Mutating a nanobody against a Clostridium pentapeptide repeat-containing protein

The target was a pentapeptide repeat-containing protein from Clostridium, possibly a single domain of it: MSGVKEELKYIENAIYNKKVADNVNLVGAEVTFRDFSTLMIDRLNAESANFKASIFDEASFNDCSFENTNFQSCSLKCIHAVDSNFKNTNFKDANLKGGKIFISFGTKACFDDADLSGVQLDDFSLIEASFKNASLINVNVVDSNFQKADFQGANFFNASFNEVDFCGANLIGVNLEGATFKNCNFEEVIIEPERRKILDK

The starting binder was this nanobody, numbered sequentially rather than by an antibody scheme: EVQLVESGGGLVQPGGSLRLSCAASGGTFVFDSVGWFRQAPGKEREFVAAIFVRRGFTAYADSVKGRFTISADNSKNTAYLQMNSLKPEDTAVYYCAKVNLIGKLDWGQGTLVTVSS

This is the structural model for those sequences.
Amino acid sequence: MSGVKEELKYIENAIYNKKVADNVNLVGAEVTFRDFSTLMIDRLNAESANFKASIFDEASFNDCSFENTNFQSCSLKCIHAVDSNFKNTNFKDANLKGGKIFISFGTKACFDDADLSGVQLDDFSLIEASFKNASLINVNVVDSNFQKADFQGANFFNASFNEVDFCGANLIGVNLEGATFKNCNFEEVIIEPERRKILDK
Amino acid sequence: EVQLVESGGGLVQPGGSLRLSCAASGGTFVFDSVGWFRQAPGKEREFVAAIFVRRGFTAYADSVKGRFTISADNSKNTAYLQMNSLKPEDTAVYYCAKVNLIGKLDWGQGTLVTVSS
């Protein structure tokens, strides 16, 4: 508890002074309903931290770990994450609109009911991730892995996917209007039979 | 500096309802986010609900989802927590909080809610 208070003071100072925070430990920290807008941070370890209902708008994360971290109902608009670990991260009901996530891993991450509108993903592994009822309107996804991901009820309106692996993914109920797919793998994809042809265009 | 004052606490039977108010004075309350927290005897203060007024969304602790509703009335500089289907486990001092300009929380003094048969 005392170490968390000191780490939070360091972060607050970094935000106020527009400096990059570095090498911060928030493992298991309880940090709900806080404002971290514009945080620039390298090497944050937030494994199992609880950030529920916090704001990270325009934050920048490099080489951070969010394994098992709770971002439920957070605002993460326009974040930029690079080389970061999102394994088992909970983004349920989160707003990630306009974010950018590159060179990252998110096996079994949960984006159920999240707003990912306008997000850019490049080189992001999301094997077995969940996107039930998520908004992926206008997303741009390149060189990414969605094997066995669950998109049931998600919205792909005007989404663009290039070099994306959907092998075994669940696309039942997905809005595919305006979505484009180039060089994507749909082997074993689960979709309404009458809609399969949409993926072939 | 903004001062937050909670009201509306009291004694209620299980299954009953209460509406808590969080009024702001000494500044502008209406333009930001408001959170509700509670602290039961012998326990740490815990998150209950939040409203992000300008962002247009709300968040709830799993234990209160479906039973509690947070709202704000900008014309009155007041936020509300409607608590329905109350349980003995909801007994606590309830605090409202506001995020200030440097990301810290400003707290009210609390209002007691007791749910007892």

All structures, and all judgments of whether binding rose, fell or held steady, came from computation rather than measurement.

1. The first candidate carried S33G in CDR1 and was predicted to bind worse than the starting sequence. The binder's serine had rested against target F33, and with glycine in its place the complex could not be modelled reliably. Glycine removes the side chain and loosens the backbone, either of which may have cost the aromatic ring some support. The parent sequence stayed as it was.

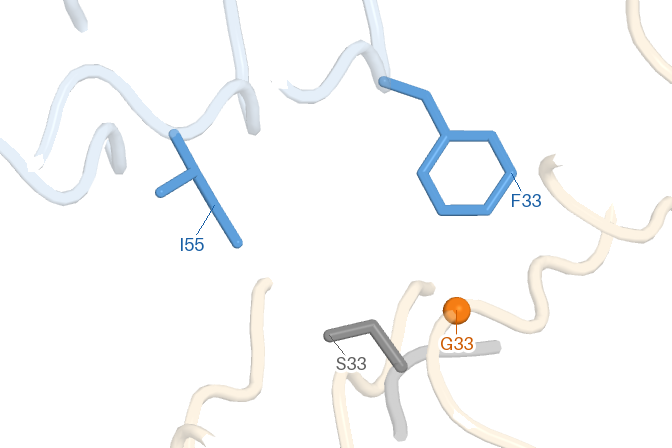
S33G near target F33 and I55, with the old side chain in gray, the new one in orange and target residues in blue. Only one of the repeated predictions is pictured each time, with dashes for its possible hydrogen bonds; only those that persist from model to model count as bonds in the text.

2. With V99A in CDR3, the modelled interaction was about as strong as before. Valine had lain against target F33 and D35, whereas the smaller alanine only grazed F33. Elsewhere, binder F57 reached target C74, and binder L101 and I102 met target E12. These gains may have offset the lost packing. The mutation was not kept at this stage.

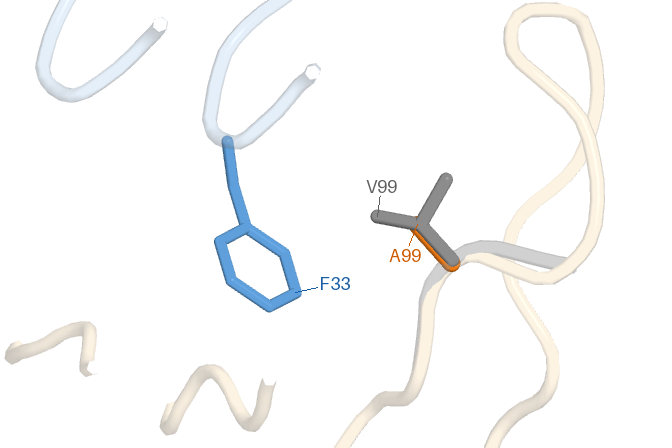
V99A beside target F33, with the old binder superimposed on the new pose.

3. L105F, also in CDR3, was predicted to be harmful. Leucine had made contact with target F33 and R34, but the phenylalanine candidate had no dependable binding pose. An aromatic ring can in principle stack with either residue, so the difficulty may have been fitting a broad, rigid group into this space. Leucine was retained.

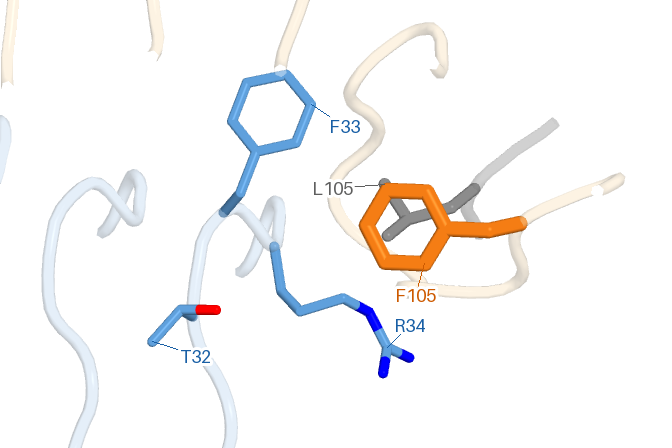
L105F near target T32, F33 and R34, with the candidate superimposed on the earlier pose.

4. The CDR3 mutation L101G was predicted to stabilize the complex. Neither leucine nor glycine touched the target consistently, but the neighboring binder residue I102 now settled against E12 and I15 in a target helix. The effect was therefore probably indirect: glycine permits backbone angles that other residues disfavor, and it may have let the loop bring I102 to the helix. This candidate became the parent sequence.

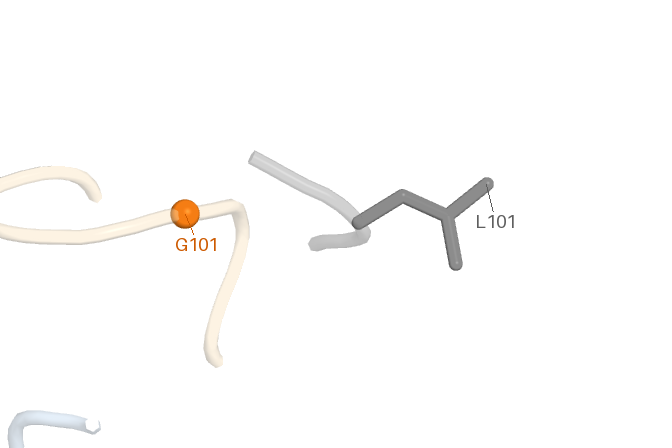
L101G, with the old binder superimposed on the new pose and no target residue close enough to be drawn.

5. The candidate with L105D was expected to be a much weaker binder. The contacts that leucine had made with target F33 and R34 gave way to an uncertain pose. A negative charge might seem a good match for R34, but aspartate is short, and it may have given up the leucine's packing without reaching far enough to pair with the arginine. It was discarded.

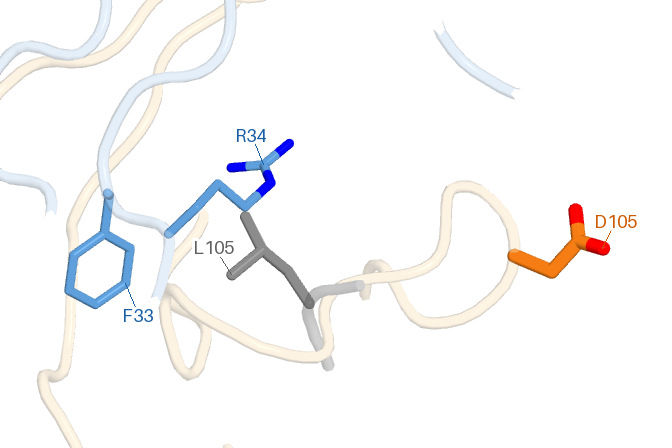
L105D near target F33 and R34, with the candidate superimposed on the earlier pose.

6. T58E in CDR2 was predicted to be harmless, though it brought no advantage. Neither threonine nor glutamate had a lasting contact with the target, which probably explains why a new charge mattered so little here. The parent sequence kept its threonine.

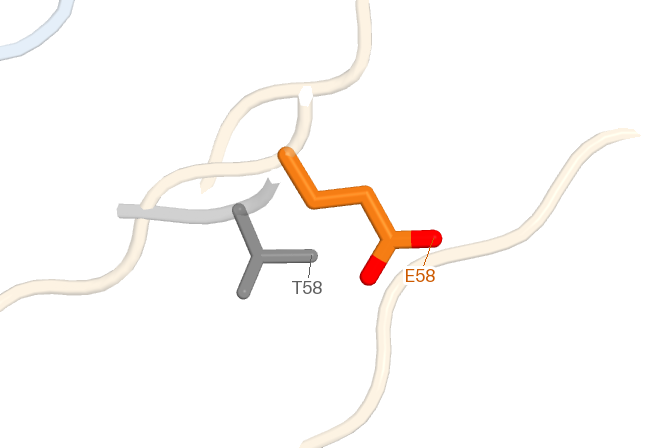
T58E, with no target residue near enough to be shown.

7. When G35P was introduced in CDR1, the modelled interaction got weaker. Glycine had only brushed target F33, while proline pressed against it and the nanobody adopted a different pose. The added ring may have occupied room that F33 needed, and proline can also disturb a strand because it lacks a backbone NH. Closer contact at this position was thus no benefit, and glycine stayed.

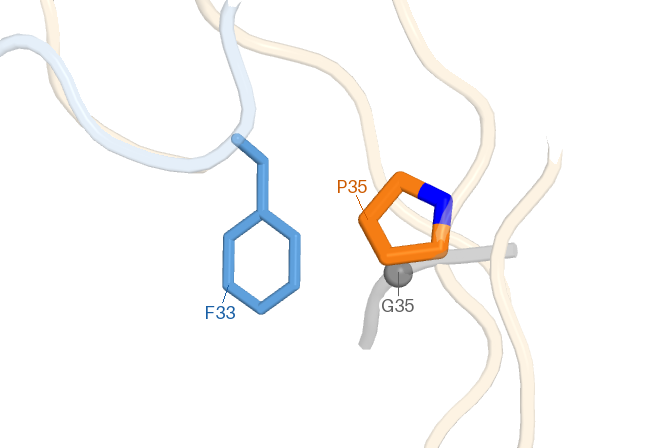
G35P beside target F33.

8. The next candidate combined V99A and I102L in CDR3 and was predicted to bind better. Valine had sat against target F33, whereas alanine lightly touched F33 and R34. Isoleucine had contacted target E12, I15 and F36. Leucine exchanged I15 for L8 and I11 on the same helix, kept E12 and F36, and both lay against R34 and formed a backbone hydrogen bond with it.

The rest of the interface also adjusted. Binder F52 gained target R34, and binder D62 came near the like-charged target D93. Binder F47 left target F33, binder R55 lost its salt bridge to target D57, and binder Y60 lost a backbone hydrogen bond to target K52. Leucine's fit against the hydrophobic helix residues was a plausible source of the gain, since V99A alone had been neutral in an earlier parent sequence, but this candidate could not separate the two. Both mutations were carried forward.

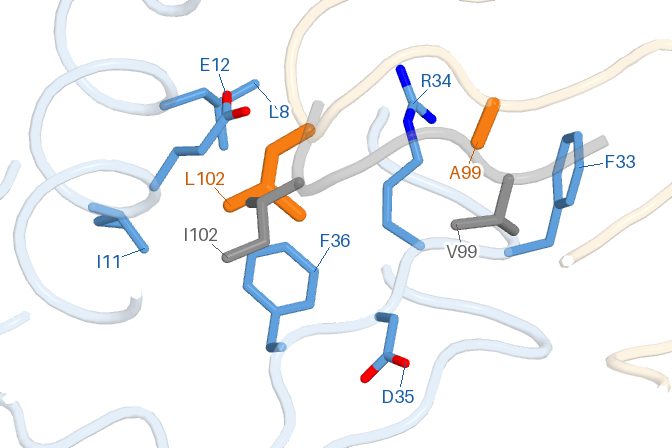
V99A and I102L with target L8, I11, E12, F33, R34, D35 and F36.

9. S33T in CDR1 was predicted to destabilize the complex. Serine by now made only slight contact with target F33. Threonine leaned more fully on it, and binder G103 gained a backbone hydrogen bond to target R34, so the contacts did not explain the loss. Taken with S33G, the result suggested that the position suited a small hydroxyl-bearing side chain without a branch. Serine was retained.

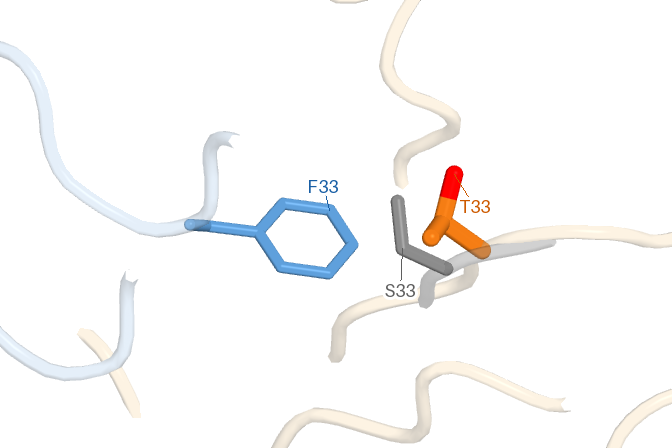
S33T beside target F33.

10. The CDR2 candidate F57T was predicted to bind much worse. Phenylalanine had covered target I55, C74 and S75, but threonine made no steady contact and the pose shifted. Binder F52 lost target R34, binder A59 lost target A53, and binder R55 switched its salt bridge from target D35 to D57. The contact of binder F47 with target F33 returned, as did the hydrogen bond from binder Y60 to target K52, evidently without making up the difference. The large ring seemed to anchor this side of the interface in a way that a small polar residue could not, and it remained in the parent sequence.

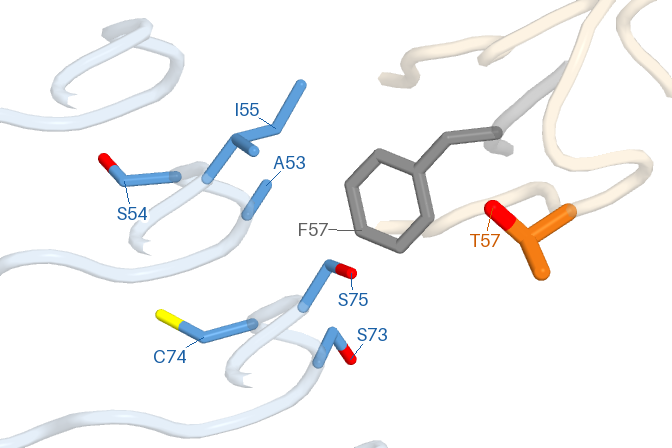
F57T near target A53, S54, I55, S73, C74 and S75.

11. With L105E in CDR3, the modelled interaction grew stronger. Leucine's packing against target F33 and R34 was replaced by a salt bridge to R34. Binder G101 and K104 gained backbone hydrogen bonds to the same arginine, and A99 moved more firmly against it. In exchange, binder A50 lost contact with target F33, and the side chain of binder L102 no longer rested on R34.

Glutamate is one methylene longer than aspartate and more flexible than phenylalanine, which may have let it reach the arginine without crowding the site. Those two residues had been tried before V99A and I102L, however, so the changed loop could also have contributed to the contrast. L105E joined the parent sequence.

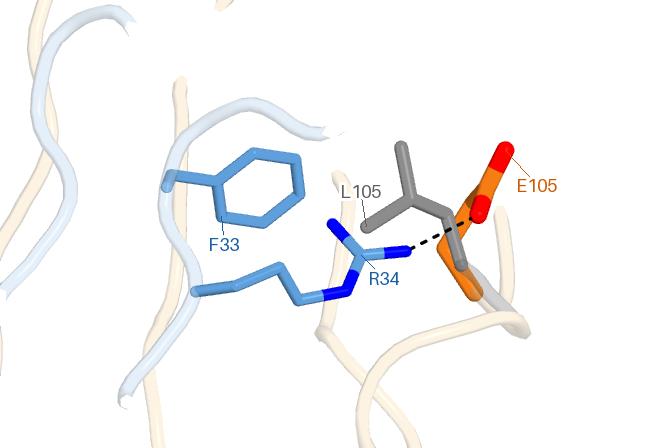
L105E with target F33 and R34.

12. The reversion L102I was expected to give a weaker binder. Isoleucine kept the contacts with target L8, E12 and F36 and the backbone hydrogen bond to R34, but it lost I11. Binder G101 and K104 also lost their hydrogen bonds to target R34. The two side chains are isomers, so shape was the likely cause: isoleucine branches next to the backbone and may have both restricted the loop and fitted the helix less well. This single change supported a role for leucine itself, which was kept.

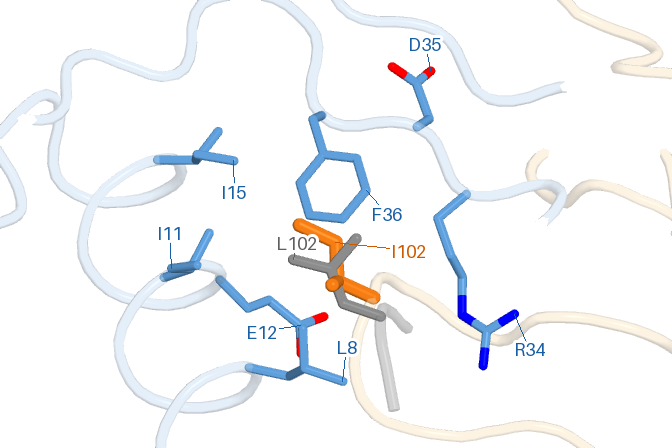
L102I among target L8, I11, E12, I15, R34, D35 and F36.

13. Together, G101W and K104W in CDR3 were predicted to be very harmful. Both original residues had formed backbone hydrogen bonds to target R34, and with the tryptophans no convincing pose emerged. The bulky rings may have prevented the loop from closing around the arginine. Losing glycine was a reasonable suspect, given the earlier preference for it over leucine, but neither mutation was tested alone. Neither was adopted.

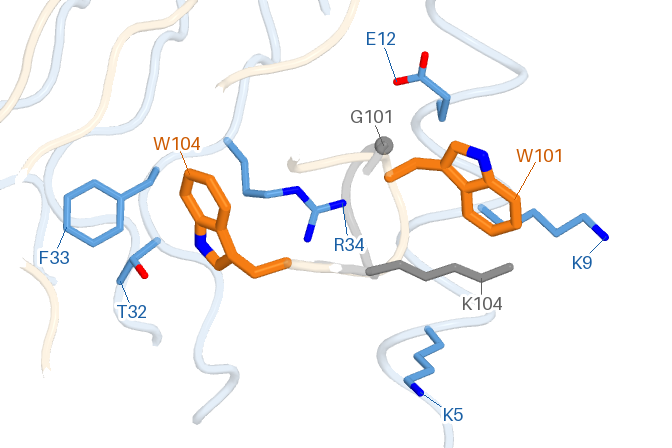
G101W and K104W near target K5, K9, E12, T32, F33 and R34.

14. G35S in CDR1 was predicted to destabilize the complex severely. Glycine had just skimmed target F33, and the serine candidate could not be placed on the target with confidence. Since proline had also been unfavorable, the simplest inference was that F33 needed the space left by the absence of a side chain. The parent sequence was unchanged.

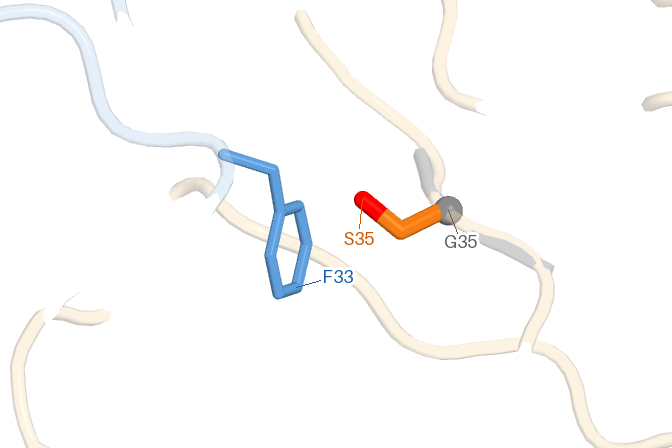
G35S beside target F33, with the candidate superimposed on the earlier pose.

15. V53P in CDR2 was predicted to be helpful. Neither valine nor proline touched the target steadily, and the only change in contacts was that binder F52 left target A53, which did not account for the gain. Proline restricts the backbone and may have held CDR2 in a shape suited to binding. The mutation was kept.

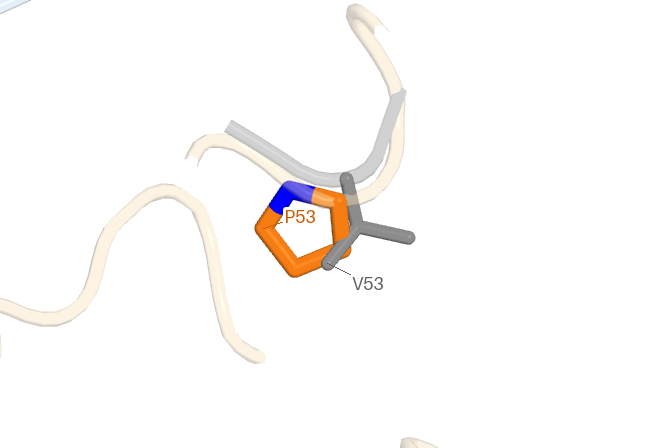
V53P, with no target residue within drawing distance.

That candidate was the best overall. It carried V53P, V99A, L101G, I102L and L105E, had a confidently modelled interface, and was predicted to bind far better than the starting nanobody.

Its sequence was: EVQLVESGGGLVQPGGSLRLSCAASGGTFVFDSVGWFRQAPGKEREFVAAIFPRRGFTAYADSVKGRFTISADNSKNTAYLQMNSLKPEDTAVYYCAKANGLGKEDWGQGTLVTVSS

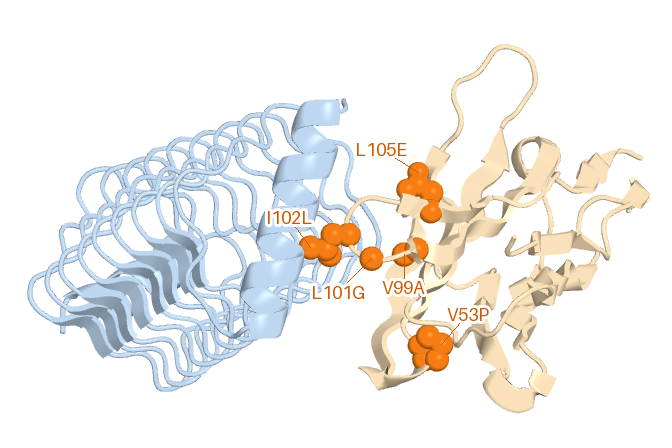
The whole final complex, with the target in pale blue, the binder in pale orange and the side chains that differ from the start as orange spheres.

The predictions favored a binder built around target F33 and R34. Target F33 lay against binder F37, F52 and A99, and its backbone took a hydrogen bond from S33. It was best served by serine at binder position 33 and glycine at 35. Target R34 was best met by glutamate at 105 and by backbone hydrogen bonds from G101, L102 and K104. Glycine at 101 appeared to let that loop bend, while leucine at 102 fitted target L8, I11, E12 and F36.

In CDR2, the predictions favored a large aromatic residue at 57 over target I55 and S75, and proline at 53, away from direct contact. Binder R55, D62 and K65 formed salt bridges with target D35, K92 and D93, respectively, although these positions were never varied. The changes to avoid were glycine or threonine at 33, serine or proline at 35, a small polar residue at 57, isoleucine at 102, paired tryptophans at 101 and 104, and, at least in the earlier loop, phenylalanine or aspartate at 105.